A nanobody against the TIR-like domain of Thoeris protein ThsB

The starting design was a 124-residue nanobody set against a Thoeris ThsB TIR-like domain-containing protein from Actinomycetes, with its CDR3 lying along a target strand. All structures and outcomes described here were predicted by computation, not measured by experiment.

Target sequence: MANKTVFIAFAKEDERTRDLFVGQRKLGNTPYDWTDMSVKNPYDTEWKERVRTRIRRSDGVIALISSSTPNAAGQLWEIKCAREEDKPLLGIWIEDGYRTKPVQMGTAPCKTWTWQNVGDFIDGL

Starting nanobody: EVQVVESGGGLVQPGGSLRLSCAASGFDSGSVIWMMAWYRQAPGNQHERVAIISNPGSTSYRDSVKGRFTISRDNAKNTGYLQMNSLKSEDTAVYYCATFALDLDFGIIITRYWGQGTQVTVSS

Modelled complex:
């Protein structure tokens, strides 16, 4: 059975929810704090190239979707990049009552936050 | 190098119990275990996920094992467990642990690592 990798795209405002999603409370103090919105810069060529490299190496992308997503230019660029690289893409609704799919998701599905839905996505990669 | 090692398989009669263990090691200091899952594969079949547990402990089970199997984890030891009760002949399979490690290198990358498998045989 082959190992599989997944890239997580999220808005800075959702950092604590992302931590719950991945079960990690210390992501904000890592040497890779660029996942904080202060370092996600879709106008920075180096940042975009590094993100594209990671997405290209990944087998799929999960986007954590909330009411913050429409204004999260970095996250939206990550989602666009996943589609440009033809990667399997799943949105996960992380905010109760918010179910607006970003246009950048295109035809990619968005589903409720359950570990069954996450596991099924990864199993299909 | 990440390593995932299963143990605890064996031969048991129907209605019996087994406890599988999954030891995960070799992670870089910036890596954590996101999820652990147990899969099984009987001869001639595709593998199937039977249970999954997140950090900090949310679980999901395949319908055929609900109420009989319990997944758990000890985060301090990077070890997962599958308690299998009321075993049936259809539970006979090789059981694989999968460990989903979070790699904090530039972005959030999650990699699923497989163990070698441990045989469970339920037979009269």
């Amino acid at each position: 059975m082959a190992n599989k990798t997944v890239f997580i795209a999220f808005a800075k405002e959702d950092e604590r929810t992302r931590d719950l999603f991945v079960g990690q409370r210390k992501l904000g103090n890592t040497p890779y704090d660029w996942t904080d919105m202060s370092v996600k810069n879709p106008y920075d060529t180096e940042w975009k190239e590094r993100v594209r490299t990671r997405i290209r190496r990944s087998d799929g992308v999960i986007a954590l979707i909330s009411s913050s997503t429409p204004n999260a230019a970095g996250q939206l660029w990550e989602i666009k990049c996943a589609r440009e690289e033809d990667k399997p893409l799943l949105g996960i609704w992380i905010e109760d009552g918010y179910r607006t799919k970003p246009v950048q998701m295109g035809t990619a599905p968005c589903k409720t936050w359950t570990w069954q839905n996450v596991g099924d996505f990864i199993d299909g990669l | 190098e990440v390593q995932v090692v299963e143990s605890g398989g064996g031969l048991v009669q129907p209605g019996g119990s087994l406890r599988l263990s999954c030891a995960a090691s070799g992670f870089d200091s910036g890596s954590v275990i996101w999820m652990m899952a147990w899969y099984r594969q009987a001869p001639g079949n595709q593998h199937e996920r039977v249970a999954i547990i997140s950090n900090p402990g949310s679980t999901s089970y395949r319908d055929s094992v609900k109420g009989r199997f319990t997944i758990s984890r000890d985060n301090a030891k990077n070890t997962g467990y599958l308690q299998m009760n009321s075993l049936k002949s259809e539970d006979t399979a090789v059981y694989y642990c999968a460990t989903f490690a979070l790699d904090l290198d530039f972005g959030i990358i999650i990699t699923r690592y497989w163990g070698q498998g441990t045989q469970v045989t339920v037979s009269s």

Residues are numbered sequentially along each chain, not by an antibody scheme. Binder I108, I110 and R112 made backbone hydrogen bonds with target I8, V6 and K4. In CDR1, binder W34 lay against target F21, V22, W115, V118 and I122, while framework R49 formed salt bridges with target D120 and D123. Each variant was built on and compared with the best design so far, called the reference.

N55→R, applied to CDR2, yielded a binder predicted to be tighter. The asparagine had rested against target G23, and the arginine added a hydrogen bond to that residue's backbone, a plausible source of the gain. This variant became the reference.

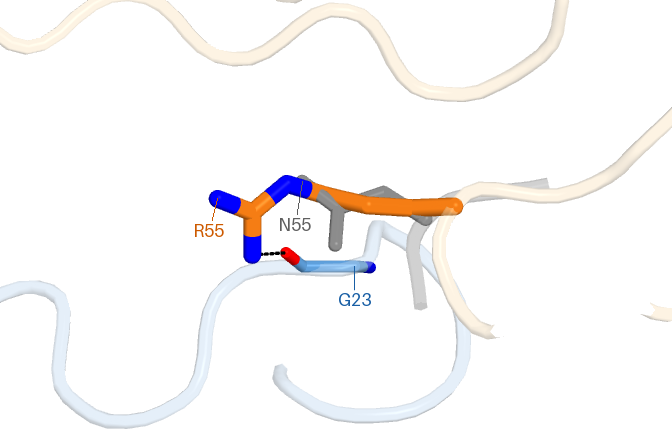
N55→R beside target G23, with the old side chain in gray, the new one in orange and target residues in blue. Each close-up shows one of several predicted models, with close polar atoms joined by dashes; the discussion ignores those that don't recur across predictions.

The predicted effect of G107→H in CDR3 was reduced engagement. Glycine had only grazed target M37 and R54, whereas histidine reached F7 and V51. Placing a polar ring against these nonpolar side chains may have cost more than the contact returned. The mutation was dropped.

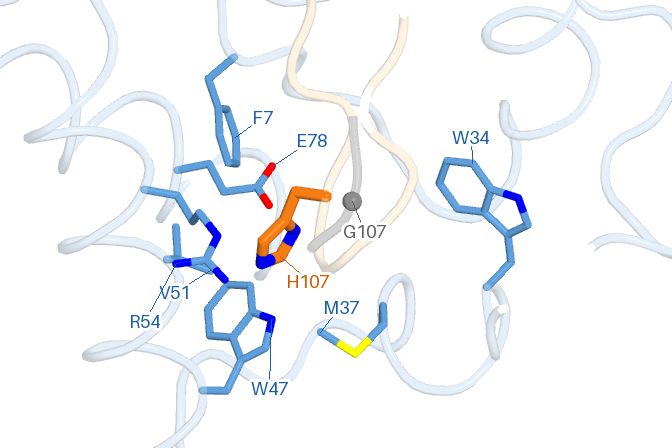
G107→H among target residues including F7, M37, V51 and R54.

Against the reference, the variant combining S58→W and D105→Y was predicted to bind more weakly. Tryptophan turned a marginal contact with target W115 into packing, while tyrosine lost the aspartate's faint contact with target R54 and found no steady partner. The loss could not be assigned to either mutation, and neither was kept.

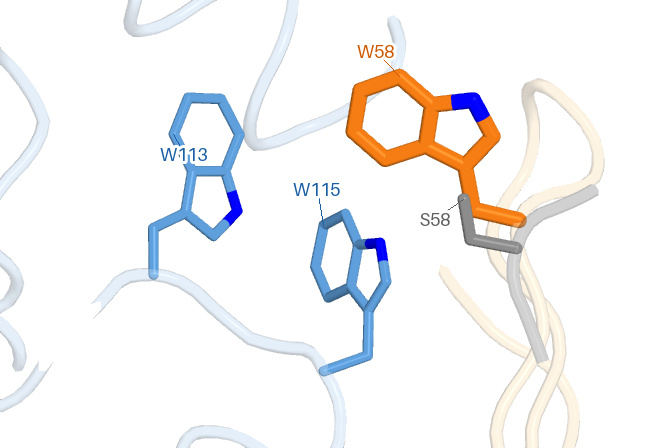
S58→W near target W113 and W115.

With S60→R in CDR2, the modelled interface was likely worse. Serine had brushed target Q116, and arginine merely brushed T114 as well. Binder W34 lost contact with target I122, but the contacts offered no clear explanation. Serine stayed.

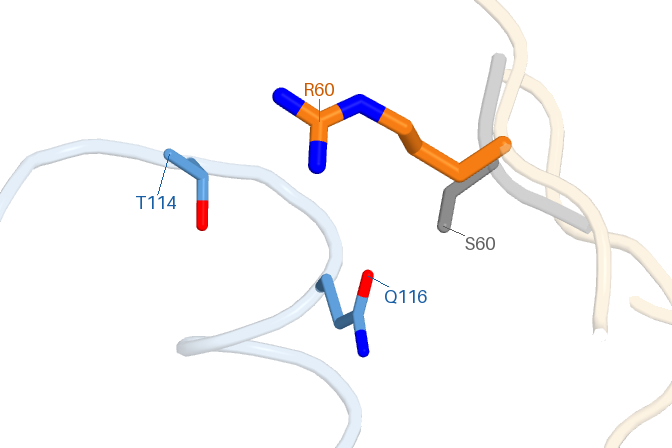
S60→R near target T114 and Q116.

Together, D105→G and G107→F were expected to improve binding greatly. Phenylalanine settled against target F7, R50, V51 and R54, and its binder neighbour F106 gained contact with target W47. Position 105 shifted from grazing target R54 to grazing target Y32 and W34. A nonpolar ring probably suited this patch better than histidine had, and the new glycine may have let the loop adjust, although neither mutation was tested alone. The pair entered the reference.

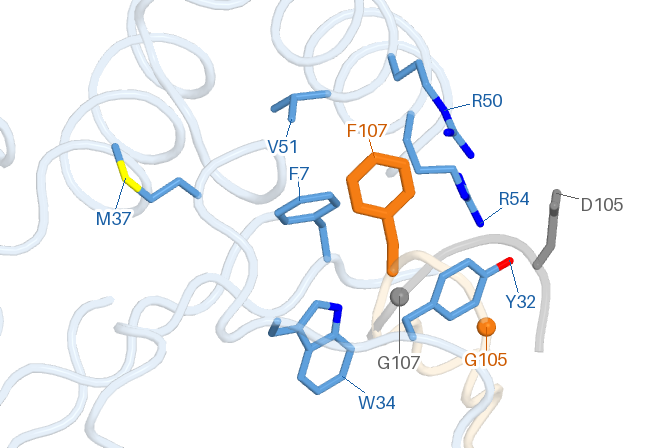
D105→G and G107→F with target F7, Y32, W34, M37, R50, V51 and R54.

F107→L with Y113→N amounted to a large downgrade in predicted binding. Leucine kept target F7, V51 and R54 but no longer reached R50. Asparagine preserved the tyrosine's contact with target N3 and added a hydrogen bond. Removing a flat aromatic face from beside two arginines was a plausible cause, though the change at 113 could have contributed. Both were discarded.

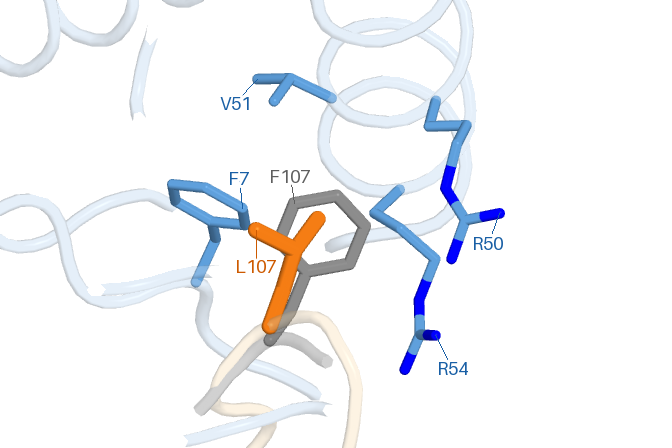
F107→L among target F7, R50, V51 and R54.

R112→L yielded a binder computed to be equivalent to the reference. The backbone bond to target K4 survived, while the side chain exchanged packing with target I122 and a salt bridge to D123 for packing with K4. That salt bridge therefore seemed dispensable. The reference was unchanged.

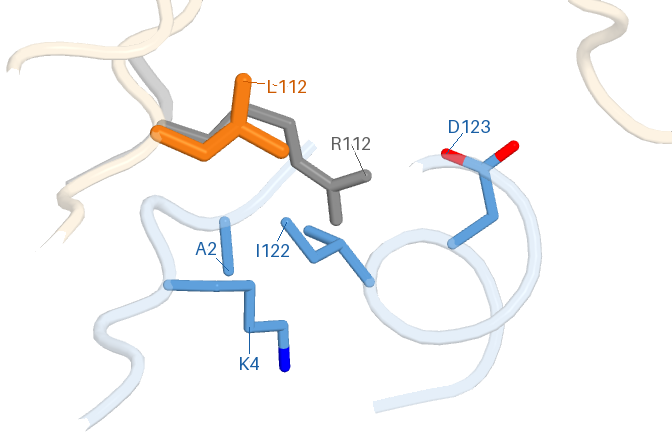
R112→L with target A2, K4, I122 and D123.

The effect of I110→L was improved engagement in the prediction. Leucine held the backbone bond to target V6 but moved its packing from target I8 to I122. Elsewhere, binder M35 gained contact with target V118 and binder S54 a hydrogen bond to target W115, while contacts with target V22 and R18 were lost. As the two side chains are equal in size, the benefit probably came from shape. The mutation was carried forward.

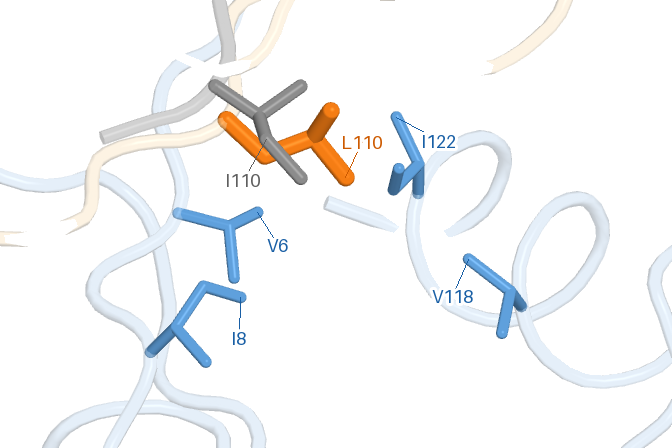
I110→L among target V6, I8, V118 and I122.

Set beside this new reference, the variant with P56→E and I109→E was predicted to bind about equally. Proline had skimmed target W115, and its replacement hydrogen-bonded to target Q24. At 109, glutamate traded target F7 for T5 and formed a salt bridge with R54. The cost of taking charged groups out of water may have offset the new bonds. Neither mutation was retained.

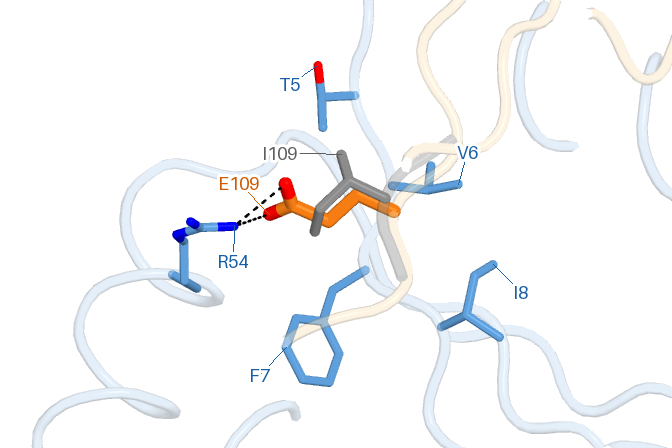
I109→E beside target T5, V6, F7, I8 and R54.

For the binder mutations W34→L and R112→L together, the modelled interface was likely on a par with the reference. L34 kept target F21 but gave up W113 and W115. L112 again lost the salt bridge to target D123 while holding its backbone bond to K4. Apparently neither large side chain was essential, but the pair was not adopted.

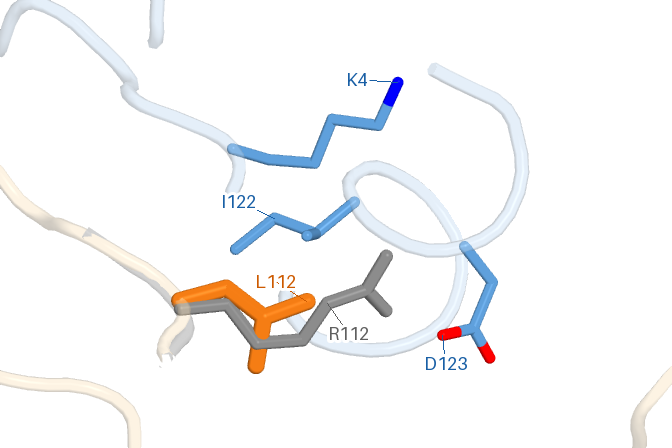
R112→L with target K4, I122 and D123.

I109→Q was expected to leave binding about as it was. Glutamine exchanged target F7 for T5 and hydrogen-bonded to target R54 and S58. As with glutamate, polar bonds seemed only to compensate for lost nonpolar contact, and isoleucine remained.

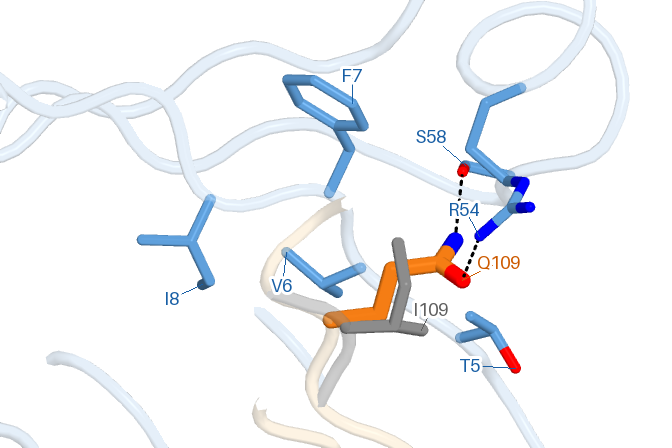
I109→Q near target residues including T5, F7, R54 and S58.

F106→Y could be regarded as neutral for predicted binding. Phenylalanine had touched target V39, W47 and R50, and tyrosine retained only R50. The contacts did not explain why this cost so little. The reference kept phenylalanine.

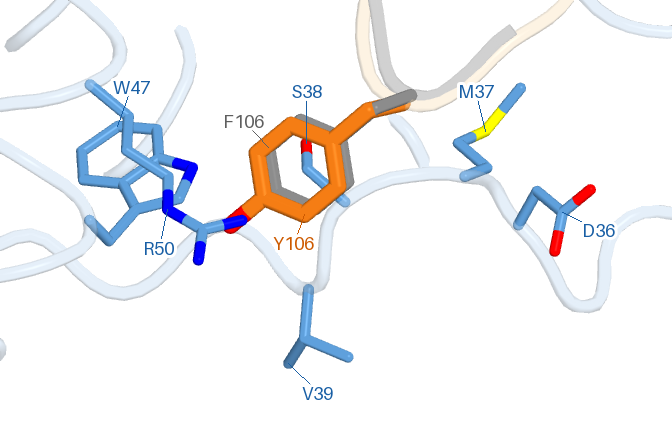
F106→Y among target residues including V39, W47 and R50.

S58→Y, applied to the binder's CDR2, yielded much the same predicted affinity. Tyrosine leaned on target W115, which serine had scarcely reached. As in the earlier tryptophan variant, an added aromatic contact here came with no gain, and it was set aside.

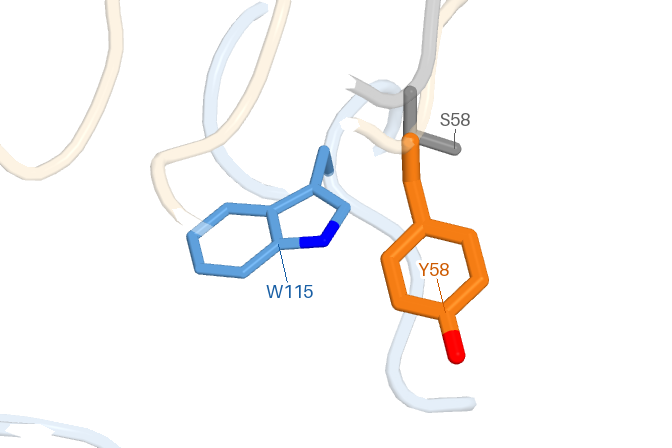
S58→Y beside target W115.

With V32→I in CDR1, computed engagement was comparable to the reference. Valine by now had no steady target contact, and isoleucine reached target V22. The addition was perhaps too peripheral to matter and was not kept.

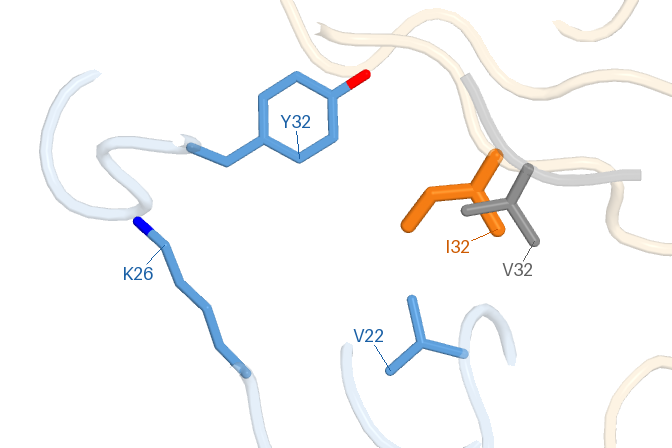
V32→I near target V22, K26 and Y32.

The F100→Y variant and the reference were predicted to bind about the same. Both rings rested on target I122, and the hydroxyl found no evident partner on the target. New contacts elsewhere, including a hydrogen bond from binder R49 to the backbone of target Q116, brought no clear benefit. The reference stood.

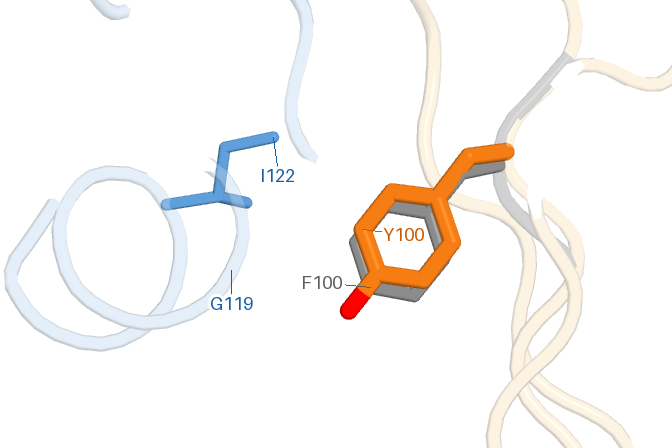
F100→Y near target G119 and I122.

The best design thus carried N55→R, D105→G, G107→F and I110→L. It was predicted to bind far better than the starting nanobody, and its interface was modelled with confidence.

Final nanobody: EVQVVESGGGLVQPGGSLRLSCAASGFDSGSVIWMMAWYRQAPGNQHERVAIISRPGSTSYRDSVKGRFTISRDNAKNTGYLQMNSLKSEDTAVYYCATFALDLGFFIILTRYWGQGTQVTVSS

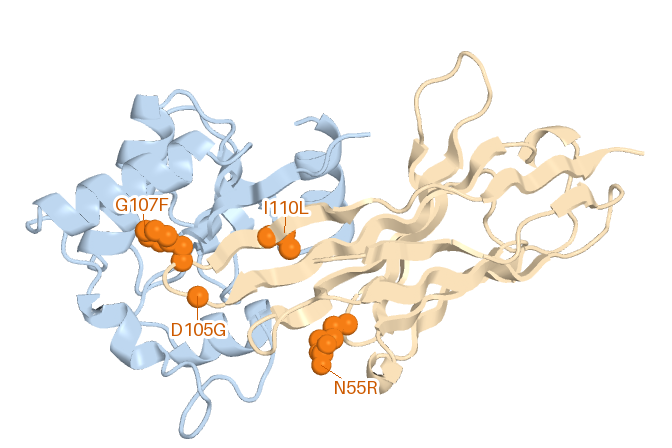
The final complex, with the target in pale blue, the binder in pale orange and the side chains that differ from the start as orange spheres.

For this target, the predictions favored a CDR3 paired through the backbone at 108, 110 and 112 with the target strand from K4 to I8. They preferred leucine at 110, facing target I122, and phenylalanine at 107, facing target F7, R50, V51 and R54, together with glycine at 105. Arginine at 55 helped when introduced, although its contact with target G23 did not persist in the final model. Around this core, binder W34, M35 and S54 met target W115, and binder Y39 and R49 engaged the acidic patch around target D123.

The predictions disfavored histidine at 107, arginine at 60, and the pairs F107→L with Y113→N and S58→W with D105→Y. The substitutions tried at binder positions 32, 34, 56, 100, 106, 109 and 112 were tolerated without gain. On the whole, the models favored well-shaped nonpolar side chains on and beside the paired strand, and seldom rewarded extra hydrogen bonds or salt bridges.